A glutamate, the only acidic side chain in the binding site, sits in a loop beside the largely hydrophobic strands of this target, a phage protein. The binder is a nanobody (VHH). All structures and effects described here come from computation rather than experiment.

Target sequence: MKIKPIASNMTELTVPNAVVLFSYETPVACESNGTYYRTEYKWSQTTTRHINKWLDGVVAEIKPQEFFNNLVGA

Starting nanobody: QVQLVESGGGLVQAGGSLRLSCAASGYTSSILIVGWFRQAPGKEREGVAAMLWRSGGTLYADSVKGRFTISRDKGKNTVYLQMDSLKPEDTATYYCAAVTLSPHAPDELHWGQGTQVTVSS

Predicted starting complex, target first:
């Protein structure tokens, strides 16, 4: 398990099965086994910008917010 | 600024228990995640347990799951690591770490000074 601040209000948390992106306090995207996922919930324009920046053009599958919460025990 | 001070390390026989404490002070309202990390000589530092500050959600490395428990006092800025069923391979320097959100600067990872845990066979 690793924790990596990557930019203002953007932090990566590496858990055994995923790398999880936090926008502020919210898990909003992840990578697992080479596949990228993003939340279907619209938190804010800033969070959308964080997700788009982190994905850097990679196409992500859309998942409910609960999917990301469960990855980090929230 | 956030400061972290670890305590509670020591020498213990295999199968024994220790409880580590991490006292957080300063601007603790900005904490996103607190975690316990360990580093043995010649190894990379690895996270063993973490807690989401506001939700209280907990995470564990597979190597410690079921043996270690991260917890936090209500109303205090002290985080604990209860370590049970200790093994010689748990021997390491243990560090408390916190990620903080900052309204005026990039997010930062803060480290304590570390506390030694030695598990003898």

Numbering is sequential along each chain, not by antibody convention. Each mutant is made from the current lead, initially the starting nanobody.

What happens with R54Y, G57T, D107E and L109F together? In CDR2, Arg54 forms a salt bridge with target Glu25, and Gly57 grazes Val72 and Gly73. In CDR3, Asp107 hydrogen-bonds to target Asn9, Met10 and Thr11, and Leu109 rests on Pro5.

Result: Computed binding goes down sharply, and no reliable pose emerges. Losing the salt bridge may contribute, but no edit can be singled out.

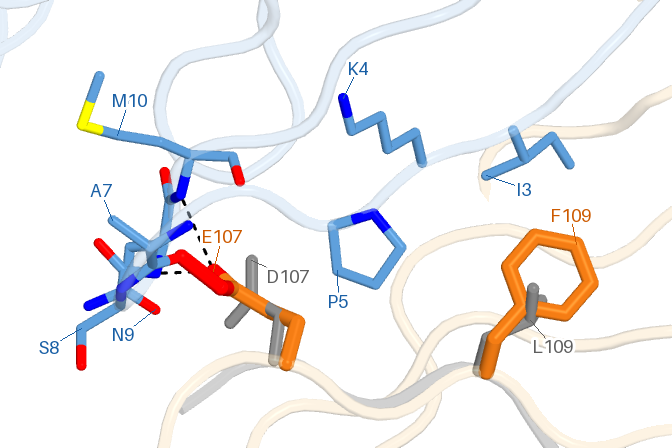
D107E and L109F near target Pro5, Asn9 and Met10, with old side chains gray, new ones orange and target residues blue. Each close-up shows one of several predicted models, with close polar atoms joined by dashes; the text follows the consensus of the predictions, so the two can differ.

How do L32N and L59M fare? Leu32 in CDR1 touches target Thr11, Phe22 and Glu25, while Leu59 in CDR2 meets target Met1, Val15 and Val72.

Result: The modelled interface deteriorates. Asn32 hydrogen-bonds to the backbone of target Tyr24, and Met59 contacts target Leu13 and Val72. The polar bond probably cannot repay the lost packing.

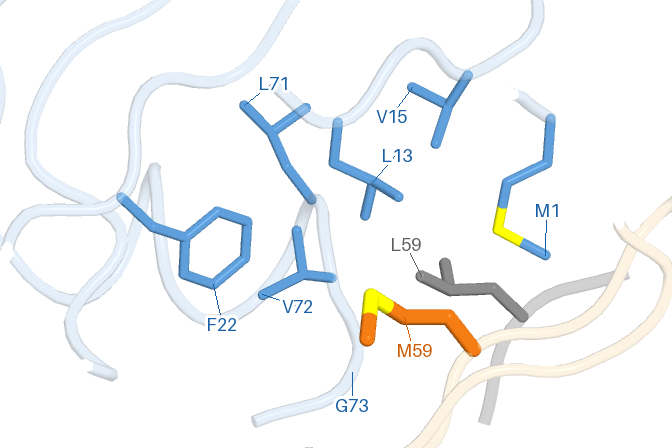
L59M among target Met1, Leu13, Val15 and Val72.

What about S55Q with D107N? Ser55 in CDR2 only brushes target Ala74, while Asp107 holds a negative charge against the target backbone at Asn9 and Met10.

Result: Computed binding goes up, and this mutant becomes the current lead. Gln55 bonds to the backbone of target Glu25. Asn107 keeps aspartate's hydrogen bonds, touches target Pro5 and pairs backbones with Ala7. A neutral amide may be easier to bury, though either edit could be responsible.

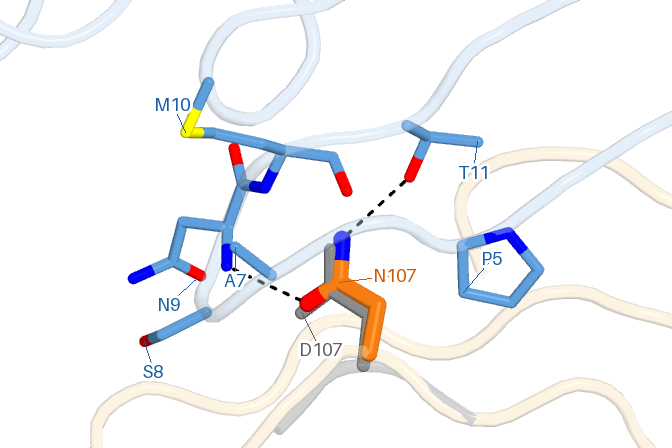
D107N beside target Ala7, Asn9, Met10 and Thr11.

What does N107Y do, putting a ring where the amide bonds to target Asn9, Met10 and Thr11?

Result: The modelled interface deteriorates badly. Tyr107 lies along target Pro5 through Ser8 without those bonds, suggesting that packing cannot replace them.

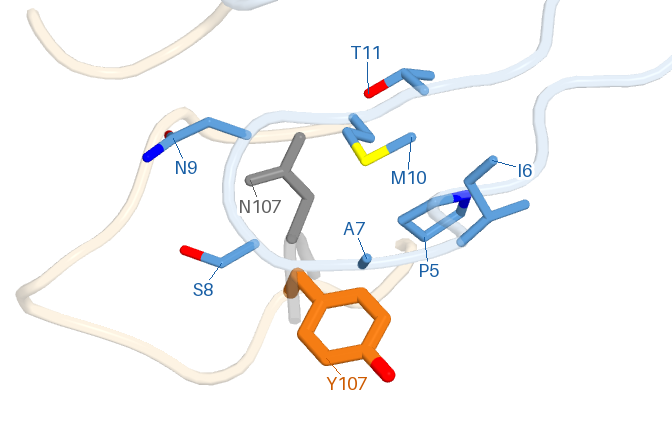
N107Y alongside target Pro5 through Thr11.

What follows from I33Y in CDR1, where isoleucine sits against target Ile3 and Phe22?

Result: Computed binding goes down steeply, leaving no dependable pose. Tyrosine may be too large or too polar for this hydrophobic spot.

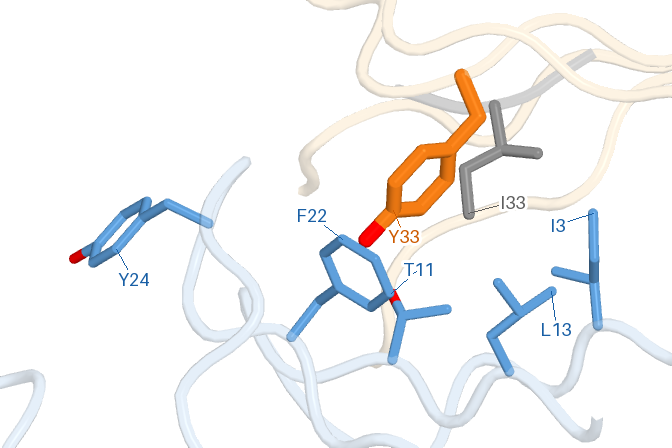
I33Y near target Ile3, Leu13 and Phe22.

How do L32Y, Q55N, P103L and N107S combine? Leu32 touches target Thr11, Phe22 and Glu25, and Gln55 bonds to Glu25. In CDR3, the Pro103 backbone bonds to target Ser8, beside the Asn107 network.

Result: The modelled interface deteriorates greatly. Tyr32 bonds to target Thr11 but leaves Phe22, Asn55 has no stable partner, and Leu103 and Ser107 scarcely reach the target. The lost CDR3 bonds are a plausible cause.

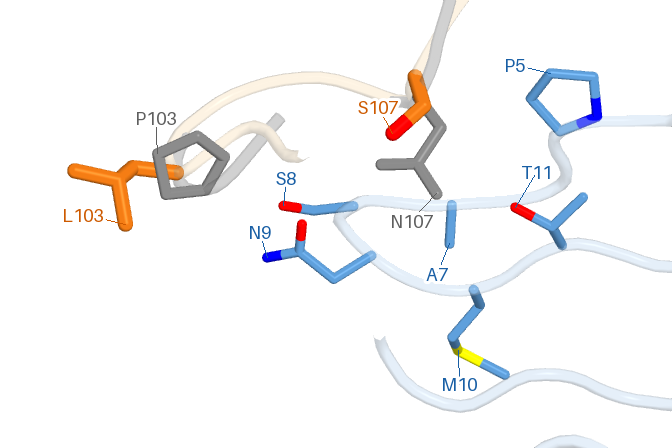
N107S and P103L near target Ala7, Ser8 and Asn9.

What comes of A50M, Q55K, L101R and P106Y? In CDR2, Ala50 touches target Met1 and Gln55 bonds to Glu25. In CDR3, Leu101 leans on target Tyr24 and Glu25, and Pro106 on Ala7.

Result: Computed binding goes far down. Met50, Lys55 and Tyr106 reach target Leu13, Thr26 and Ile6, respectively, but Arg101 abandons Tyr24 and Glu25, which may outweigh those gains.

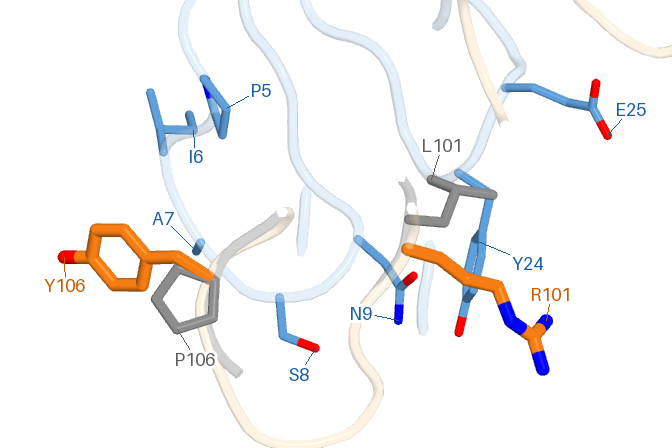
P106Y and L101R with target Ile6, Ala7, Tyr24 and Glu25.

What if L32Y comes with S102N, P103N and A105N? Leu32 contacts target Thr11, Phe22 and Glu25. In CDR3, the Ser102 backbone bonds to target Ser8 and Asn9, Pro103 bonds to Ser8, and Ala105 skims it.

Result: The modelled interface deteriorates severely. Asn102 bonds to target Asn9, but the Ser8 bonds vanish and Tyr32 again leaves Phe22. Either loss could matter.

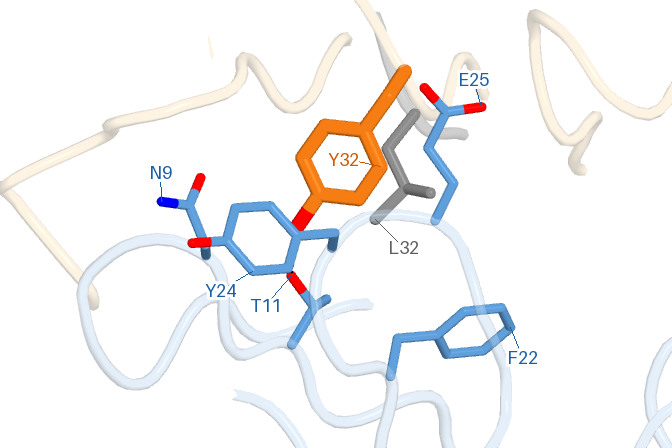
L32Y among target Thr11, Phe22, Tyr24 and Glu25.

How does N107Q fare, lengthening the amide that bonds to target Asn9, Met10 and Thr11 by one carbon?

Result: Computed binding goes down. Gln107 merely grazes target Pro5, so the network seems to depend on length as well as chemistry.

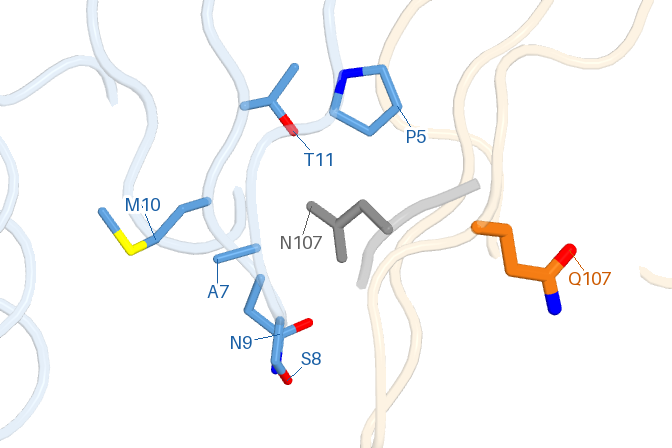
N107Q near target Pro5, Asn9, Met10 and Thr11.

And N107I, which replaces the same hydrogen-bonding amide with a branched hydrocarbon?

Result: The modelled interface deteriorates sharply. Ile107 contacts target Pro5, Ile6 and Ala7, but its side chain cannot hydrogen-bond, which is the likely cost.

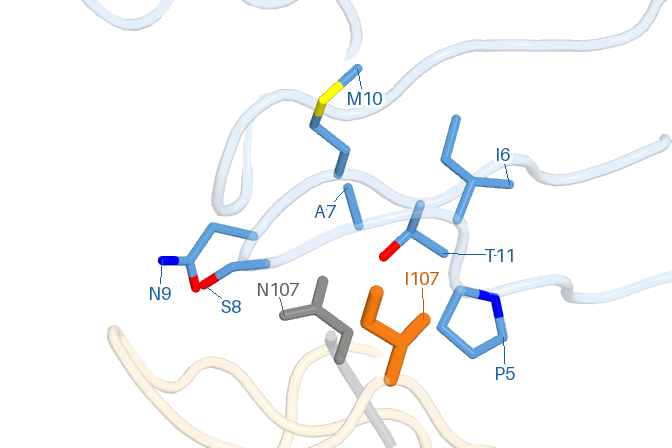
N107I alongside target Pro5 through Thr11.

What do I33F, L52W, V99L and A105L do? Ile33 touches target Ile3 and Phe22, and Leu52 in CDR2 meets Phe22 and Val72. In CDR3, Val99 contacts target Ile3 and Thr11, and Ala105 brushes Ser8.

Result: Computed binding goes down a long way. Trp52 bonds to the backbone of target Val72, but Phe33 loses target Phe22, and binder Arg54 and Gln55 lose contacts with Glu25. The added bulk may displace CDR2.

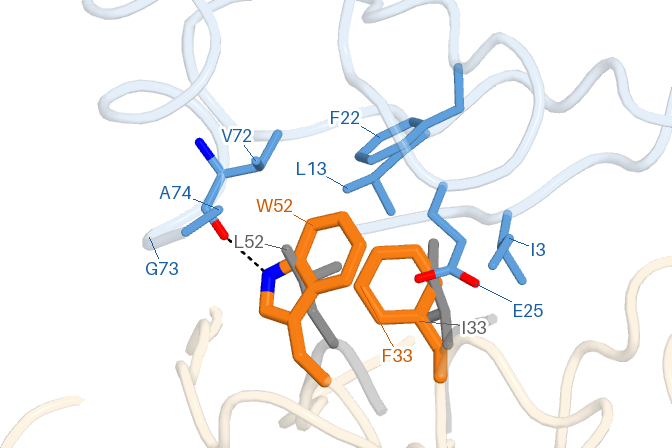
L52W and I33F near target Ile3, Phe22 and Val72.

What about L101F alone, where leucine rests against target Tyr24 and Glu25?

Result: The modelled interface deteriorates greatly. Phe101 loses both partners and only skims target Asn9, suggesting that the ring does not fit leucine's niche.

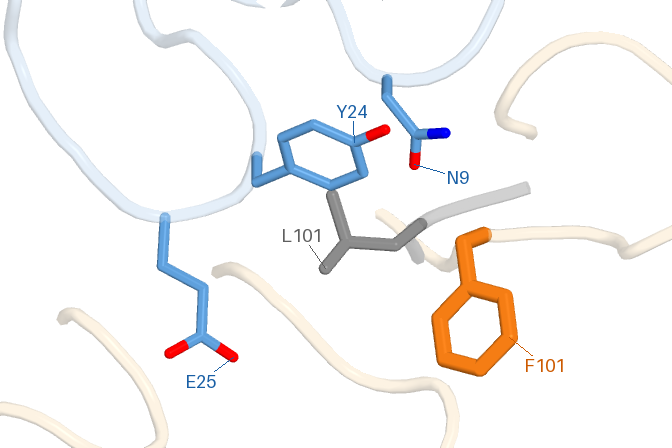
L101F with target Asn9, Tyr24 and Glu25.

What happens with P103S, where proline bonds to target Ser8 through its backbone?

Result: The modelled interface improves, making this the current lead. Ser103 keeps that bond, binder Ser102 adds a backbone bond to target Asn9, and binder Ile33 shifts from target Phe22 to Leu13. Removing proline's rigid ring may let CDR3 settle.

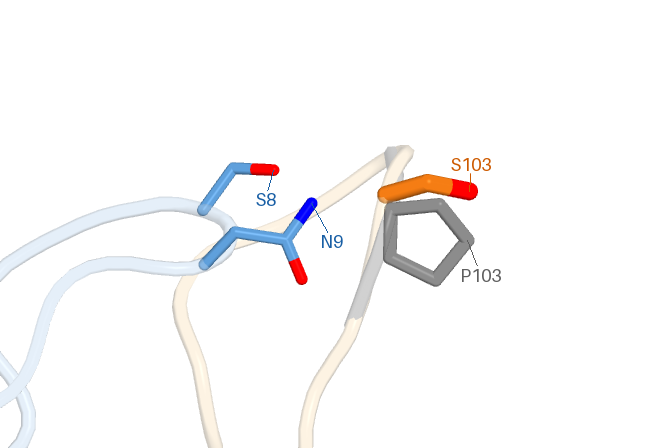
P103S beside target Ser8 and Asn9.

How do L32M, Q55Y, L59S and P106N fare together? Leu32 touches target Thr11, Phe22 and Glu25, and Gln55 bonds to Glu25. Leu59 covers target Val15 and Val72, and Pro106 meets Ala7.

Result: Computed binding goes up, and all four edits join the current lead. Met32 and Asn106 keep their predecessors' partners, while Tyr55 and Ser59 make only faint contact. Binder Thr58 now pairs backbones with target Val72, and framework Asp62 reaches target Pro16. The smaller Ser59 may allow a closer approach, though no edit is isolated.

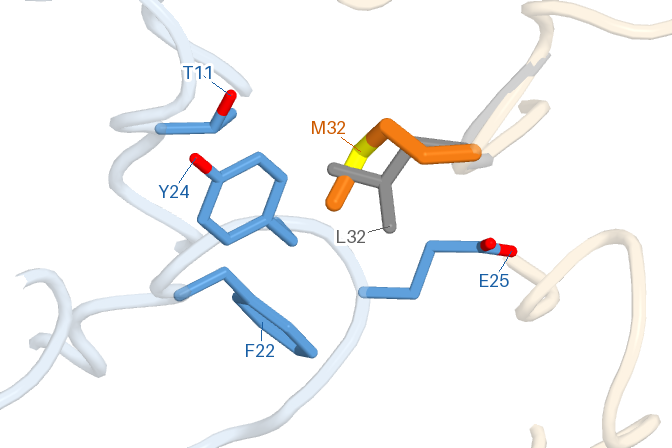
L32M among target Thr11, Phe22 and Glu25.

What follows from L101H and A105N? Leu101 lies against target Tyr24 and Glu25, while Ala105 grazes Ala7 and Ser8.

Result: Computed binding goes down steeply, with no trustworthy pose to interpret. Given the earlier substitutions at 101, losing leucine is the likelier cause.

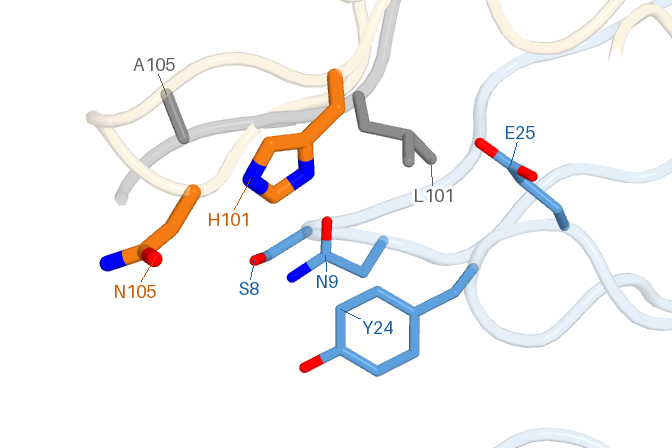
L101H and A105N with target Ser8, Asn9, Tyr24 and Glu25.

What comes of G57S and S102V? Gly57 lightly touches target Val72 through Ala74, and the Ser102 backbone bonds to target Ser8 and Asn9.

Result: The modelled interface deteriorates badly. Ser57 bonds to the backbone of target Val72, but binder Thr58 loses its bond there, Arg54 its salt bridge, and Val102 the bonds serine made. Both edits may disturb closely fitted backbones.

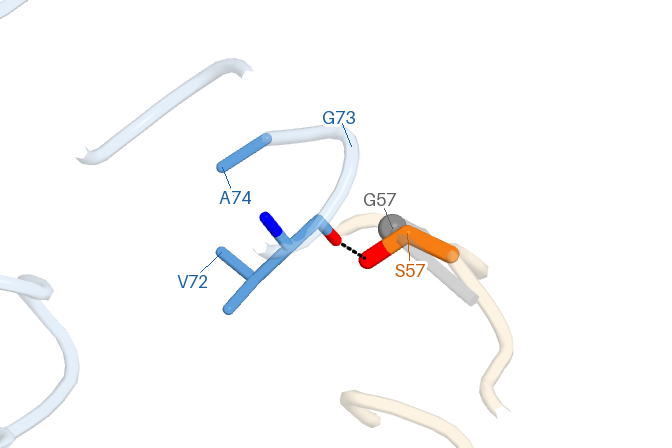
G57S beside target Val72, Gly73 and Ala74.

The best design overall carries L32M, Q55Y (originally serine), L59S, P103S, P106N and D107N, and its computed binding is far above that of the start.

Final sequence: QVQLVESGGGLVQAGGSLRLSCAASGYTSSIMIVGWFRQAPGKEREGVAAMLWRYGGTSYADSVKGRFTISRDKGKNTVYLQMDSLKPEDTATYYCAAVTLSSHANNELHWGQGTQVTVSS

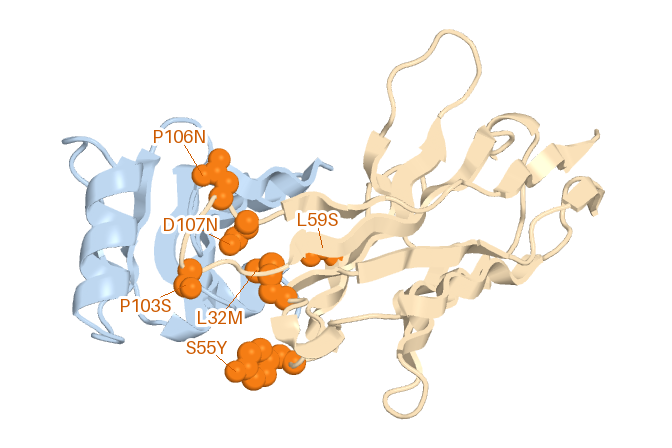
The final complex, with the target pale blue, the binder pale orange and side chains that differ from the start as orange spheres.

The predictions favor a CDR3 that hydrogen-bonds along target Ala7 through Thr11. Asparagine suits binder position 107, where tyrosine, isoleucine and even glutamine lose the network. Serines at 102 and 103 contribute through their backbones.

They also favor aliphatic side chains on the neighboring surface: binder Leu101 against target Tyr24 and Glu25, Ile33 against target Ile3 and Leu13, and methionine or leucine at 32 against target Phe22. In CDR2, the preferred models keep Leu52 on target Phe22, Arg54 paired with target Glu25, and small residues at 57 and 59 flanking the backbone bond to target Val72. Positions 55 and 106 appear more tolerant. The predictions argue against aromatic rings at 32, 33 and 101, and against extra bulk that gains contact at the expense of existing hydrogen bonds.